A helical protein surface that mixes flexible, positively charged arginines with small polar residues and a few aromatic and aliphatic side chains poses a problem of balance. A binder must bury enough nonpolar surface to hold on, while replacing the water it strips from charged and polar groups. Here that surface belonged to a YgjP-like metallopeptidase domain-containing protein from Archaea, and the binder was a 118-residue nanobody (VHH).

Target sequence: MTPDEVHELVSRWAKELGVYPKRVRFQKMKYKWASASSKGTLTFSVDILELPYEVVEYIVVHELIHIKVGSPRHNRLFRALLSSYIPDWQALQRELMSYSSPGGIQE

Starting nanobody: QVQLVQSGGGLVQAGGSLRLSCAASVRLSSIDDMGWYRQAPGKQRELVADIDRSDSTLYADSGKGRFTISRDNAKNTVYLQMNRLKPEDTAVYYCHAFSERDDEFLAWGQGTQVTVSS

Backbone model:
């Protein structure tokens, strides 16, 4: 995938979820595939560009839902929204974890 | 793997009632969230109702006041009582269960059609 394709995914899903991220950026990340700041910045690892489209889409939706809920936690509202938009998210999460994650550690 | 077996559903006149059932292959005490989602043709799947292991319920606005979620731990079954049904309630209804505790899992039921005629 290209960064422009990721920007398009973010724009489309942000509109669908009713959220408005202020900035999208890419950087090399050791520990995460992506993050969302309380100020509305979405940061993606450059390594996501090597992933399948459906996995990148899952990452984008996951981070946008954190912005929508206003919490970094995977609470009931987060899970309900994720399950509504990506019913098979567990399979996508499992696929994501099968790639060598940045740093290879989840702690 | 965790199996969710749905029963109930079908065709009903507007203003009528239906009760959906979902039996789990595991004890309900091992499930963090269990509930119902629905999807109409061409629409996004949406939450209808959810109950956690503390009996805390969550209802979507579309069915609030008309739908009641409950559970029977002895039967490992969750129920959705749907009253005063409207044509816009027509959808496939999916039972859902999630846990991240002992054995993380996500399961969906097979889906059941609910059709509300005017």
């Amino acid at each position: 995938m290209t960064p422009d394709e990721v920007h398009e995914l973010v724009s489309r899903w942000a509109k669908e979820l009713g959220v408005y991220p202020k900035r999208v950026r890419f950087q090399k990340m050791k520990y995460k595939w992506a993050s969302a700041s309380s100020k509305g910045t979405l940061t993606f690892s450059v390594d996501i560009l090597e992933l399948p489209y459906e996995v990148v889409e899952y990452i984008v939706v996951h981070e946008l839902i954190h912005i929508k809920v206003g919490s970094p936690r995977h609470n009931r509202l987060f899970r309900a929204l994720l399950s509504s938009y990506i019913p098979d998210w567990q399979a996508l999460q499992r696929e994501l974890m099968s790639y060598s994650s940045p740093g290879g550690i989840q702690e | 793997q965790v199996q969710l077996v749905q029963s109930g559903g079908g065709l009903v006149q507007a203003g009528g009632s239906l009760r959906l059932s979902c039996a789990a292959s595991v004890r309900l005490s091992s499930i963090d969230d269990m509930g119902w989602y629905r999807q109409a043709p061409g629409k996004q799947r949406e939450l209808v109702a959810d109950i956690d292991r503390s009996d805390s319920t969550l209802y979507a606005d579309s069915g609030k006041g008309r739908f009641t979620i409950s559970r029977d731990n002895a039967k490992n079954t969750v129920y959705l009582q749907m009253n005063r049904l409207k044509p816009e309630d027509t959808a496939v209804y999916y039972c859902h269960a999630f846990s991240e505790r002992d054995d993380e899992f996500l399961a969906w039921g097979q889906g059941t059609q609910v059709t509300v005629s005017s």

All structures and effects on binding described here came from computation, not experiment. Residues are numbered sequentially along each chain, not by an antibody scheme. A script chose the changes, and each trial was made on, and compared with, the current lead. At first that was the starting nanobody, which could not be placed reliably on the target.

## Trial 1

F105→W enlarged an aromatic residue in the nanobody's CDR3, where the phenylalanine had no known target partner. Affinity was expected to stay about the same, and the change was not kept. The variant's position remained uncertain, so there was no evidence that the larger ring had found a surface to cover.

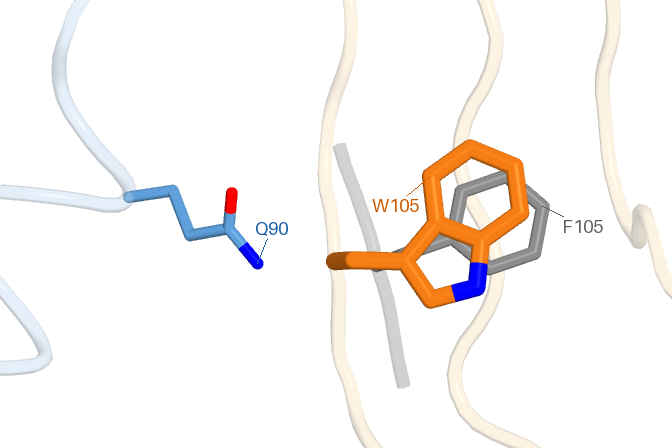
F105→W near target Q90, with the old side chain in gray, the new one in orange and target residues in blue. The close-ups each come from a single predicted structure, whose polar contacts are dashed; the text goes by what most predictions agree on, which may be fewer bonds.

## Trial 2

D50→Y + L58→P altered CDR2, at positions with no established contacts. The pair was expected to reduce affinity and was dropped. No dependable binding mode emerged. Removing a negative charge or constraining the backbone with proline could each have been costly, but their effects could not be separated.

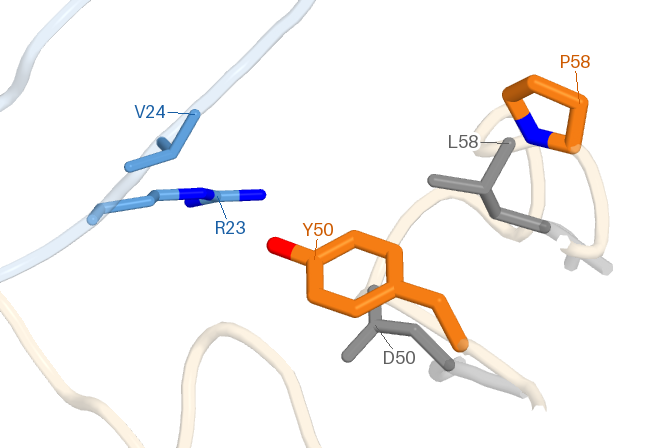
D50→Y + L58→P with target R23 and V24, the old binder superposed on the new pose.

## Trial 3

D52→W + L106→N put a large aromatic in place of a CDR2 aspartate and a polar amide in place of a CDR3 leucine. Neither original residue had an identifiable partner. The combination was expected to reduce affinity, so the starting sequence stayed. With the complex still unresolved, no contact could account for the decline.

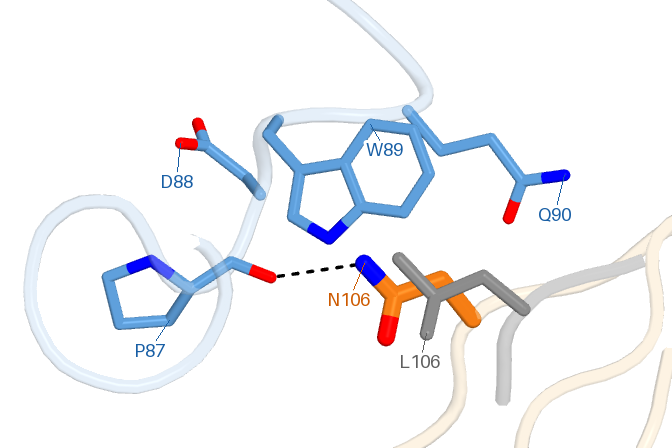
L106→N beside target P87, D88, W89 and Q90.

## Trial 4

I51→L + L58→V + E104→D + F105→W made conservative substitutions across CDR2 and CDR3, at sites whose contacts were unknown. Lower affinity was expected, and the set was discarded. The variant could not be located with any certainty. Since F105→W alone had been neutral, the loss probably involved the other changes or their combination with it.

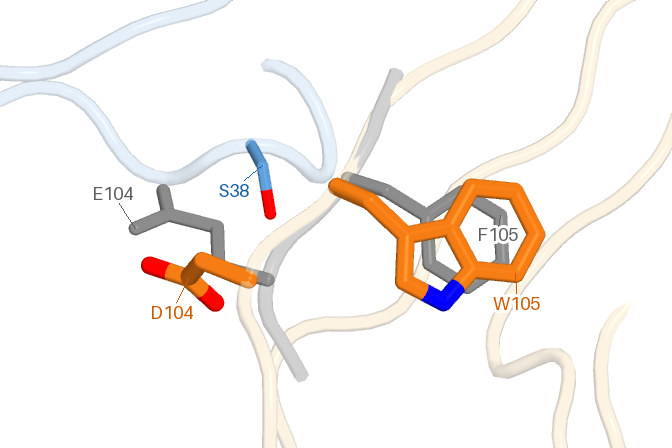
E104→D + F105→W near target S38, the old binder superposed on the new pose.

## Trial 5

D33→S shortened and neutralized a CDR1 residue that had no assignable contacts. This single change was expected to reduce affinity, and the aspartate was retained. The model again gave no trustworthy placement. One possible reading was that a negative charge here helped against a target rich in arginine.

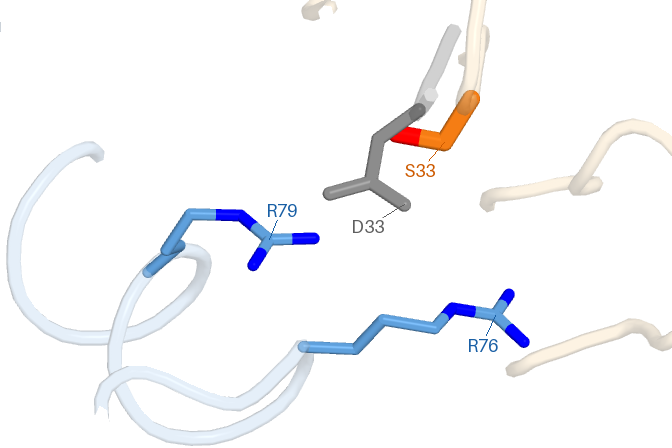
D33→S with target R76 and R79.

## Trial 6

E100→D kept a negative charge in CDR3 but shortened its reach by one methylene. What the glutamate touched, if anything, was unknown. Little difference in affinity was expected, and the current lead stood. Neither acid gave a well-defined complex.

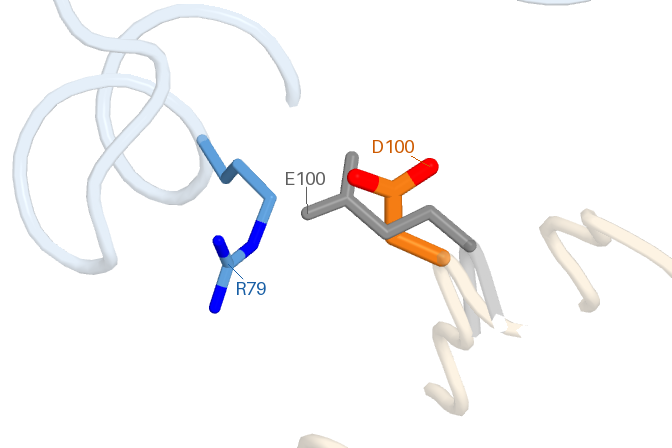
E100→D near target R79.

## Trial 7

F105→Y + L106→H added polar groups to neighboring hydrophobic positions in CDR3, neither with a defined partner. Together they were expected to reduce affinity and were not carried forward. Hydroxyl and imidazole groups are costly to bury without hydrogen bonds, but the pose was too uncertain to show whether that mattered.

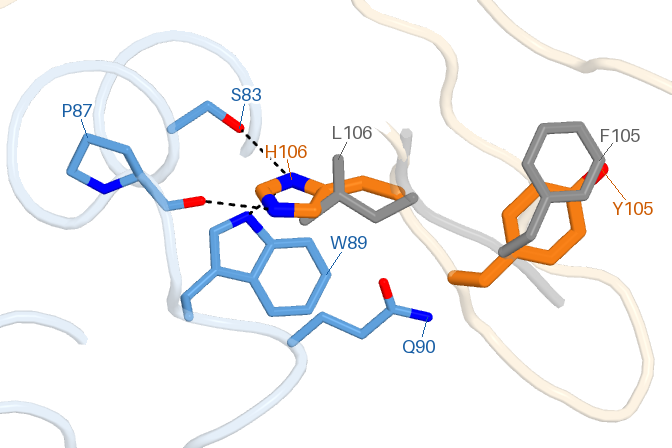
F105→Y + L106→H with target S83, P87, W89 and Q90.

## Trial 8

D33→Y + I51→W + F98→Y + L106→F placed new aromatic side chains in all three CDRs, replacing residues with no known contacts. The expected effect was a reduction in affinity, and the set was rejected. The extra ring surface produced no convincing complex. The variant also lacked D33, whose replacement had been unfavorable on its own, though the blame could not be assigned.

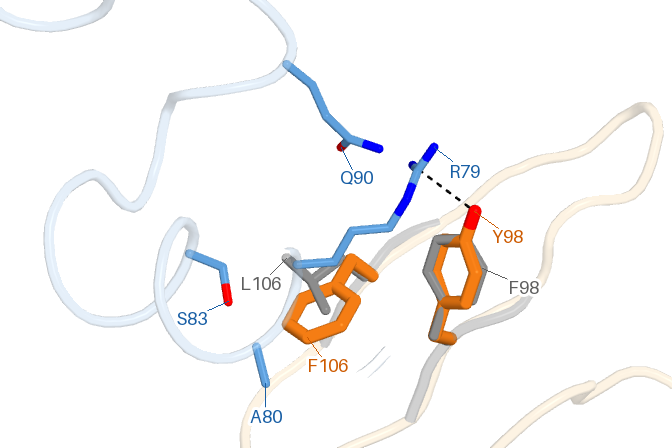
F98→Y + L106→F with target R79, A80, S83 and Q90, the old binder superposed on the new pose.

## Trial 9

L58→S + F98→Y introduced hydroxyl groups in CDR2 and CDR3, where the original nonpolar residues had no established partners. These changes were expected to reduce affinity, leaving the current lead in place. The binding mode stayed undetermined, and so did the cause.

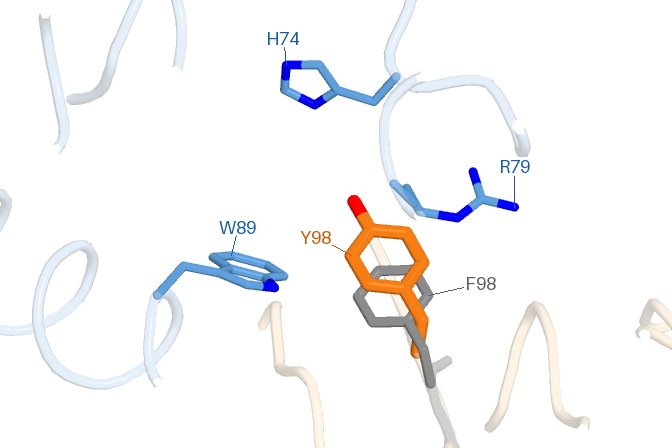
F98→Y with target H74, R79 and W89.

## Trial 10

T57→E + F98→W + F105→V + L106→A added an acid to CDR2, enlarged one CDR3 side chain and shrank two others. None of the old residues had identifiable contacts. The set was expected to enhance affinity greatly, and it became the current lead.

The nanobody now had a well-defined position. Its W98 packed against target R79, L82 and W89, while A106 lay against target W89 and hydrogen-bonded through its backbone to target Q90. E57 only grazed target R76, as V105 did target Q90. A plausible explanation was that the broad indole covered a nonpolar patch, including the hydrocarbon stem of R79, while the small alanine let the CDR3 backbone approach closely. No change was isolated, so the credit belonged to the set.

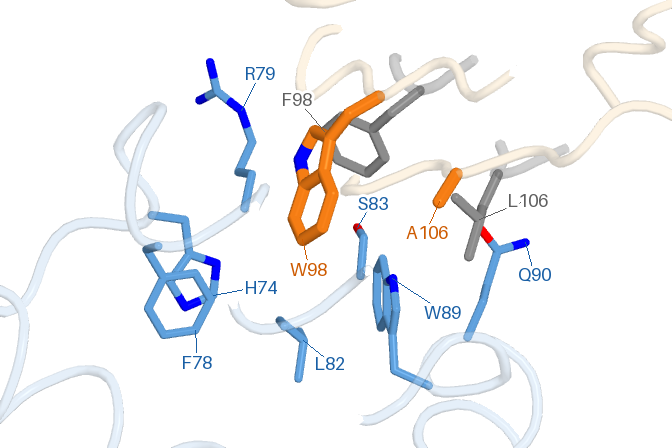
F98→W + L106→A among target H74, F78, R79, L82, S83, W89 and Q90.

## Trial 11

D32→Q + D50→Q + W98→E + A106→Q touched every CDR. D32 had no persistent contact, whereas D50 formed a salt bridge and a backbone hydrogen bond with target R76. W98 rested on target R79, L82 and W89, and A106 met target W89 and Q90.

A large reduction in affinity was expected, and the changes were dropped. The defined pose disappeared. Neutralizing D50, putting a charge on the nonpolar patch and lengthening residue 106 were all plausible causes.

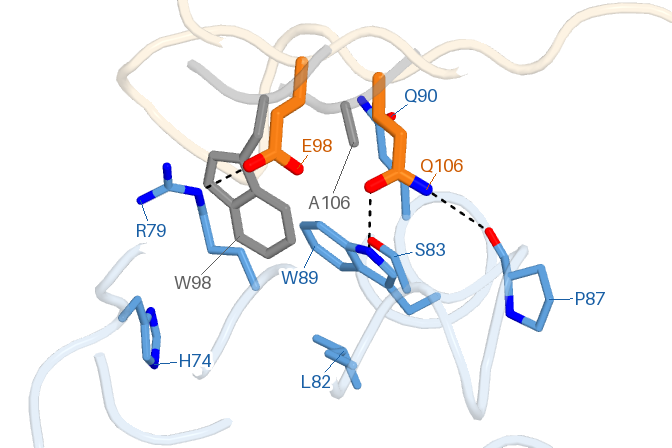
W98→E + A106→Q with target H74, R79, L82, S83, P87, W89 and Q90.

## Trial 12

D52→Q replaced a CDR2 aspartate that packed against target R76 and formed a salt bridge with it. The change was expected to enhance affinity and was carried forward.

Q52 still lay against that arginine, now with a hydrogen bond in place of the salt bridge. Because the nanobody's D50 already paired with the charge, a second acid may have added little while being costly to desolvate. The longer, neutral amide probably supplied a polar partner without crowding negative charges together.

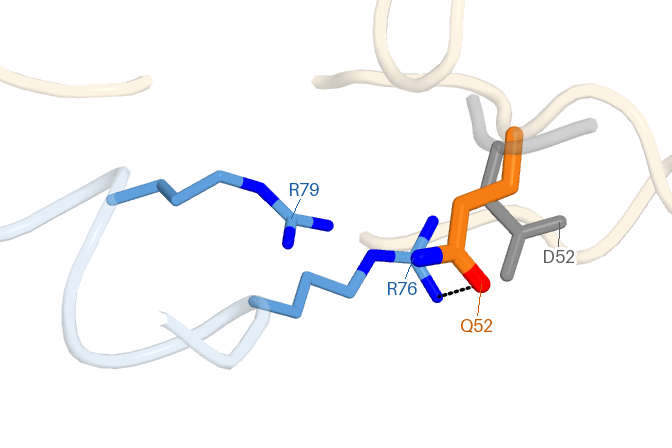
D52→Q with target R76 and R79.

## Trial 13

R53→T exchanged a long, positive CDR2 side chain, which made no lasting target contact, for a short neutral one. Affinity was expected to be essentially unchanged, and the variant was not adopted. T53 also stayed clear of the target, consistent with a position outside the interface.

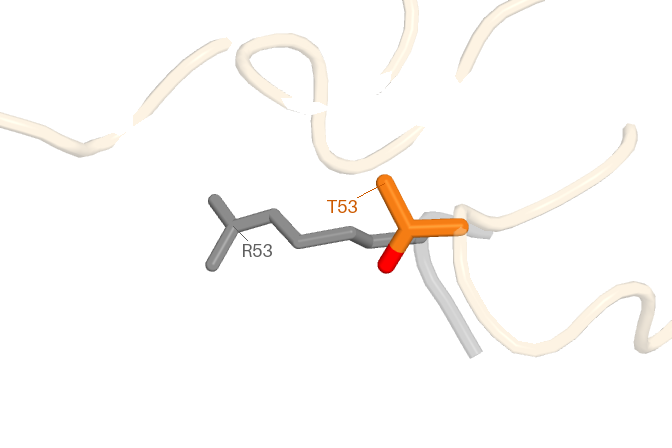
R53→T, with no target residue close enough to be drawn.

## Trial 14

Q52→D + W98→F + E100→L + A106→I altered CDR2 and CDR3. In the current lead, Q52 hydrogen-bonded to target R76, W98 covered target R79 and W89, and E100 formed a salt bridge with target R79. A106 packed against target W89, with its backbone bonded to target Q90.

The combination was expected to reduce affinity sharply and was discarded. No reliable placement survived. Aspartate at 52 had supported a defined complex before, so that reversal alone seemed an insufficient explanation. The smaller ring at 98, the nonpolar residue at 100 and the branched bulk at 106 could each have contributed.

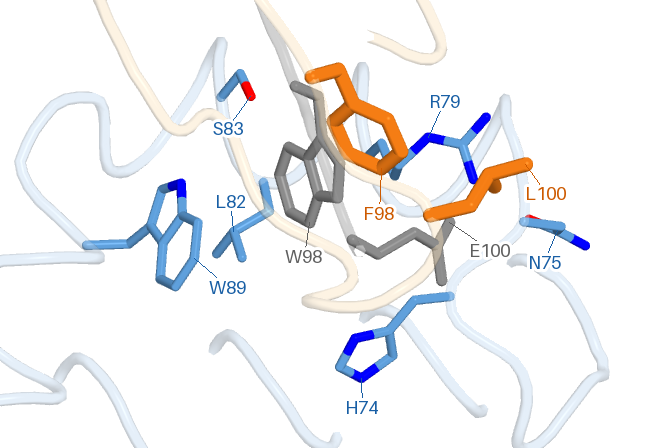
W98→F + E100→L with target H74, N75, R79, L82, S83 and W89, the variant superposed on the earlier design's pose.

## Trial 15

D50→E lengthened the CDR2 acid that held target R76 through a salt bridge and a backbone hydrogen bond. This change was expected to reduce affinity greatly, so aspartate stayed. The nanobody could no longer be positioned with confidence. As the charge was the same, geometry was the likely cause: an extra methylene may have pushed the carboxylate out of register or crowded its neighbors.

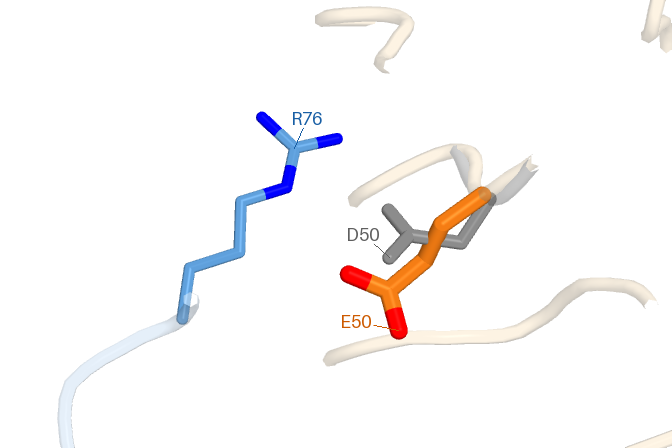
D50→E with target R76, the variant superposed on the earlier design's pose.

## Trial 16

E57→R reversed the charge of a CDR2 residue that only brushed target R76. No appreciable shift in affinity was expected, and E57 remained. R57 made similarly marginal contact, and the backbone hydrogen bond from the nanobody's D50 to target R76 was lost. Tolerance of either charge suggested that position 57 was peripheral and that this hydrogen bond was dispensable.

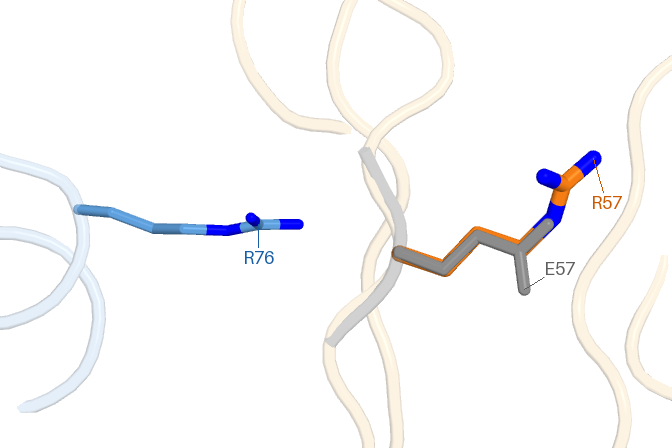
E57→R near target R76.

## Trial 17

R53→T + E100→N removed a positive charge from CDR2 and a negative one from CDR3. R53 had no stable contact, while E100 formed a salt bridge with target R79. The pair was expected to enhance affinity and became the current lead.

Neither new residue touched the target consistently, and the D50 backbone hydrogen bond to target R76 disappeared, so the contacts did not explain the gain. R53→T alone had been neutral, which pointed to E100→N or to the pairing. The salt bridge may not have repaid its desolvation cost, or asparagine may have better suited the loop's shape.

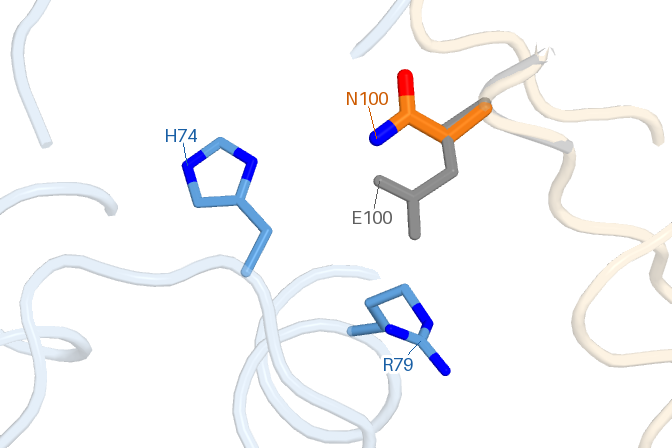
E100→N with target H74 and R79.

## Trial 18

D50→S + I51→L changed adjacent CDR2 residues. D50 formed a salt bridge with target R76, which I51 touched only lightly. A steep fall in affinity was expected, and the pair was rejected. The complex lost its defined arrangement. Serine could not replace the ionic pairing, a likely cause given the sensitivity of position 50, although a contribution from I51→L was not excluded.

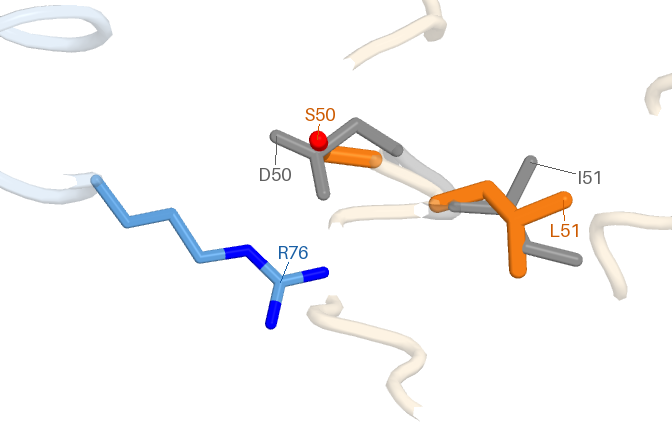
D50→S + I51→L with target R76, the variant superposed on the earlier design's pose.

## What the predictions favored

The best design came from trial 17 and carried D52→Q + R53→T + T57→E + F98→W + E100→N + F105→V + L106→A. It had a confidently modelled interface and was expected to bind far more strongly than the starting nanobody.

Final nanobody: QVQLVQSGGGLVQAGGSLRLSCAASVRLSSIDDMGWYRQAPGKQRELVADIQTSDSELYADSGKGRFTISRDNAKNTVYLQMNRLKPEDTAVYYCHAWSNRDDEVAAWGQGTQVTVSS

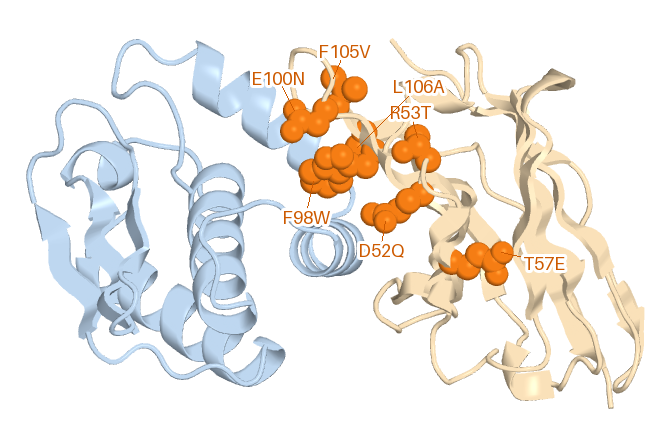
The final complex, with the target in pale blue, the binder in pale orange and side chains that differ from the start as orange spheres.

At target R76, the predictions favored one short acid supported by neutral residues. The nanobody's D50 supplied the salt bridge, Q52 and S56 supplied hydrogen bonds, and L58 packed alongside. Target R79 paired with the nanobody's D33 and, together with target W89, formed a surface for the large aromatic W98. The small A106 sat against target W89, with its backbone bonded to target Q90. The evidence for positions 98 and 106 came only from combined changes.

Unchanged residues completed the modelled interface. In CDR3, H96 hydrogen-bonded to target S83 and E104 to target H74. From the framework, Y37 packed against target S83 and S84, Q44 against target Y85, and R45 against target P87. The nanobody's W108 covered target S83 and P87 and hydrogen-bonded to the backbone of the latter.

Positions 53 and 57 appeared permissive. The predictions argued against lengthening or neutralizing D50, removing the acid at 33, and combining a smaller or charged residue at 98 with a bulkier one at 106. They also gave no reason to surround each arginine with acids: the favored design kept aspartates at 33 and 50, with neutral amides at 52 and 100.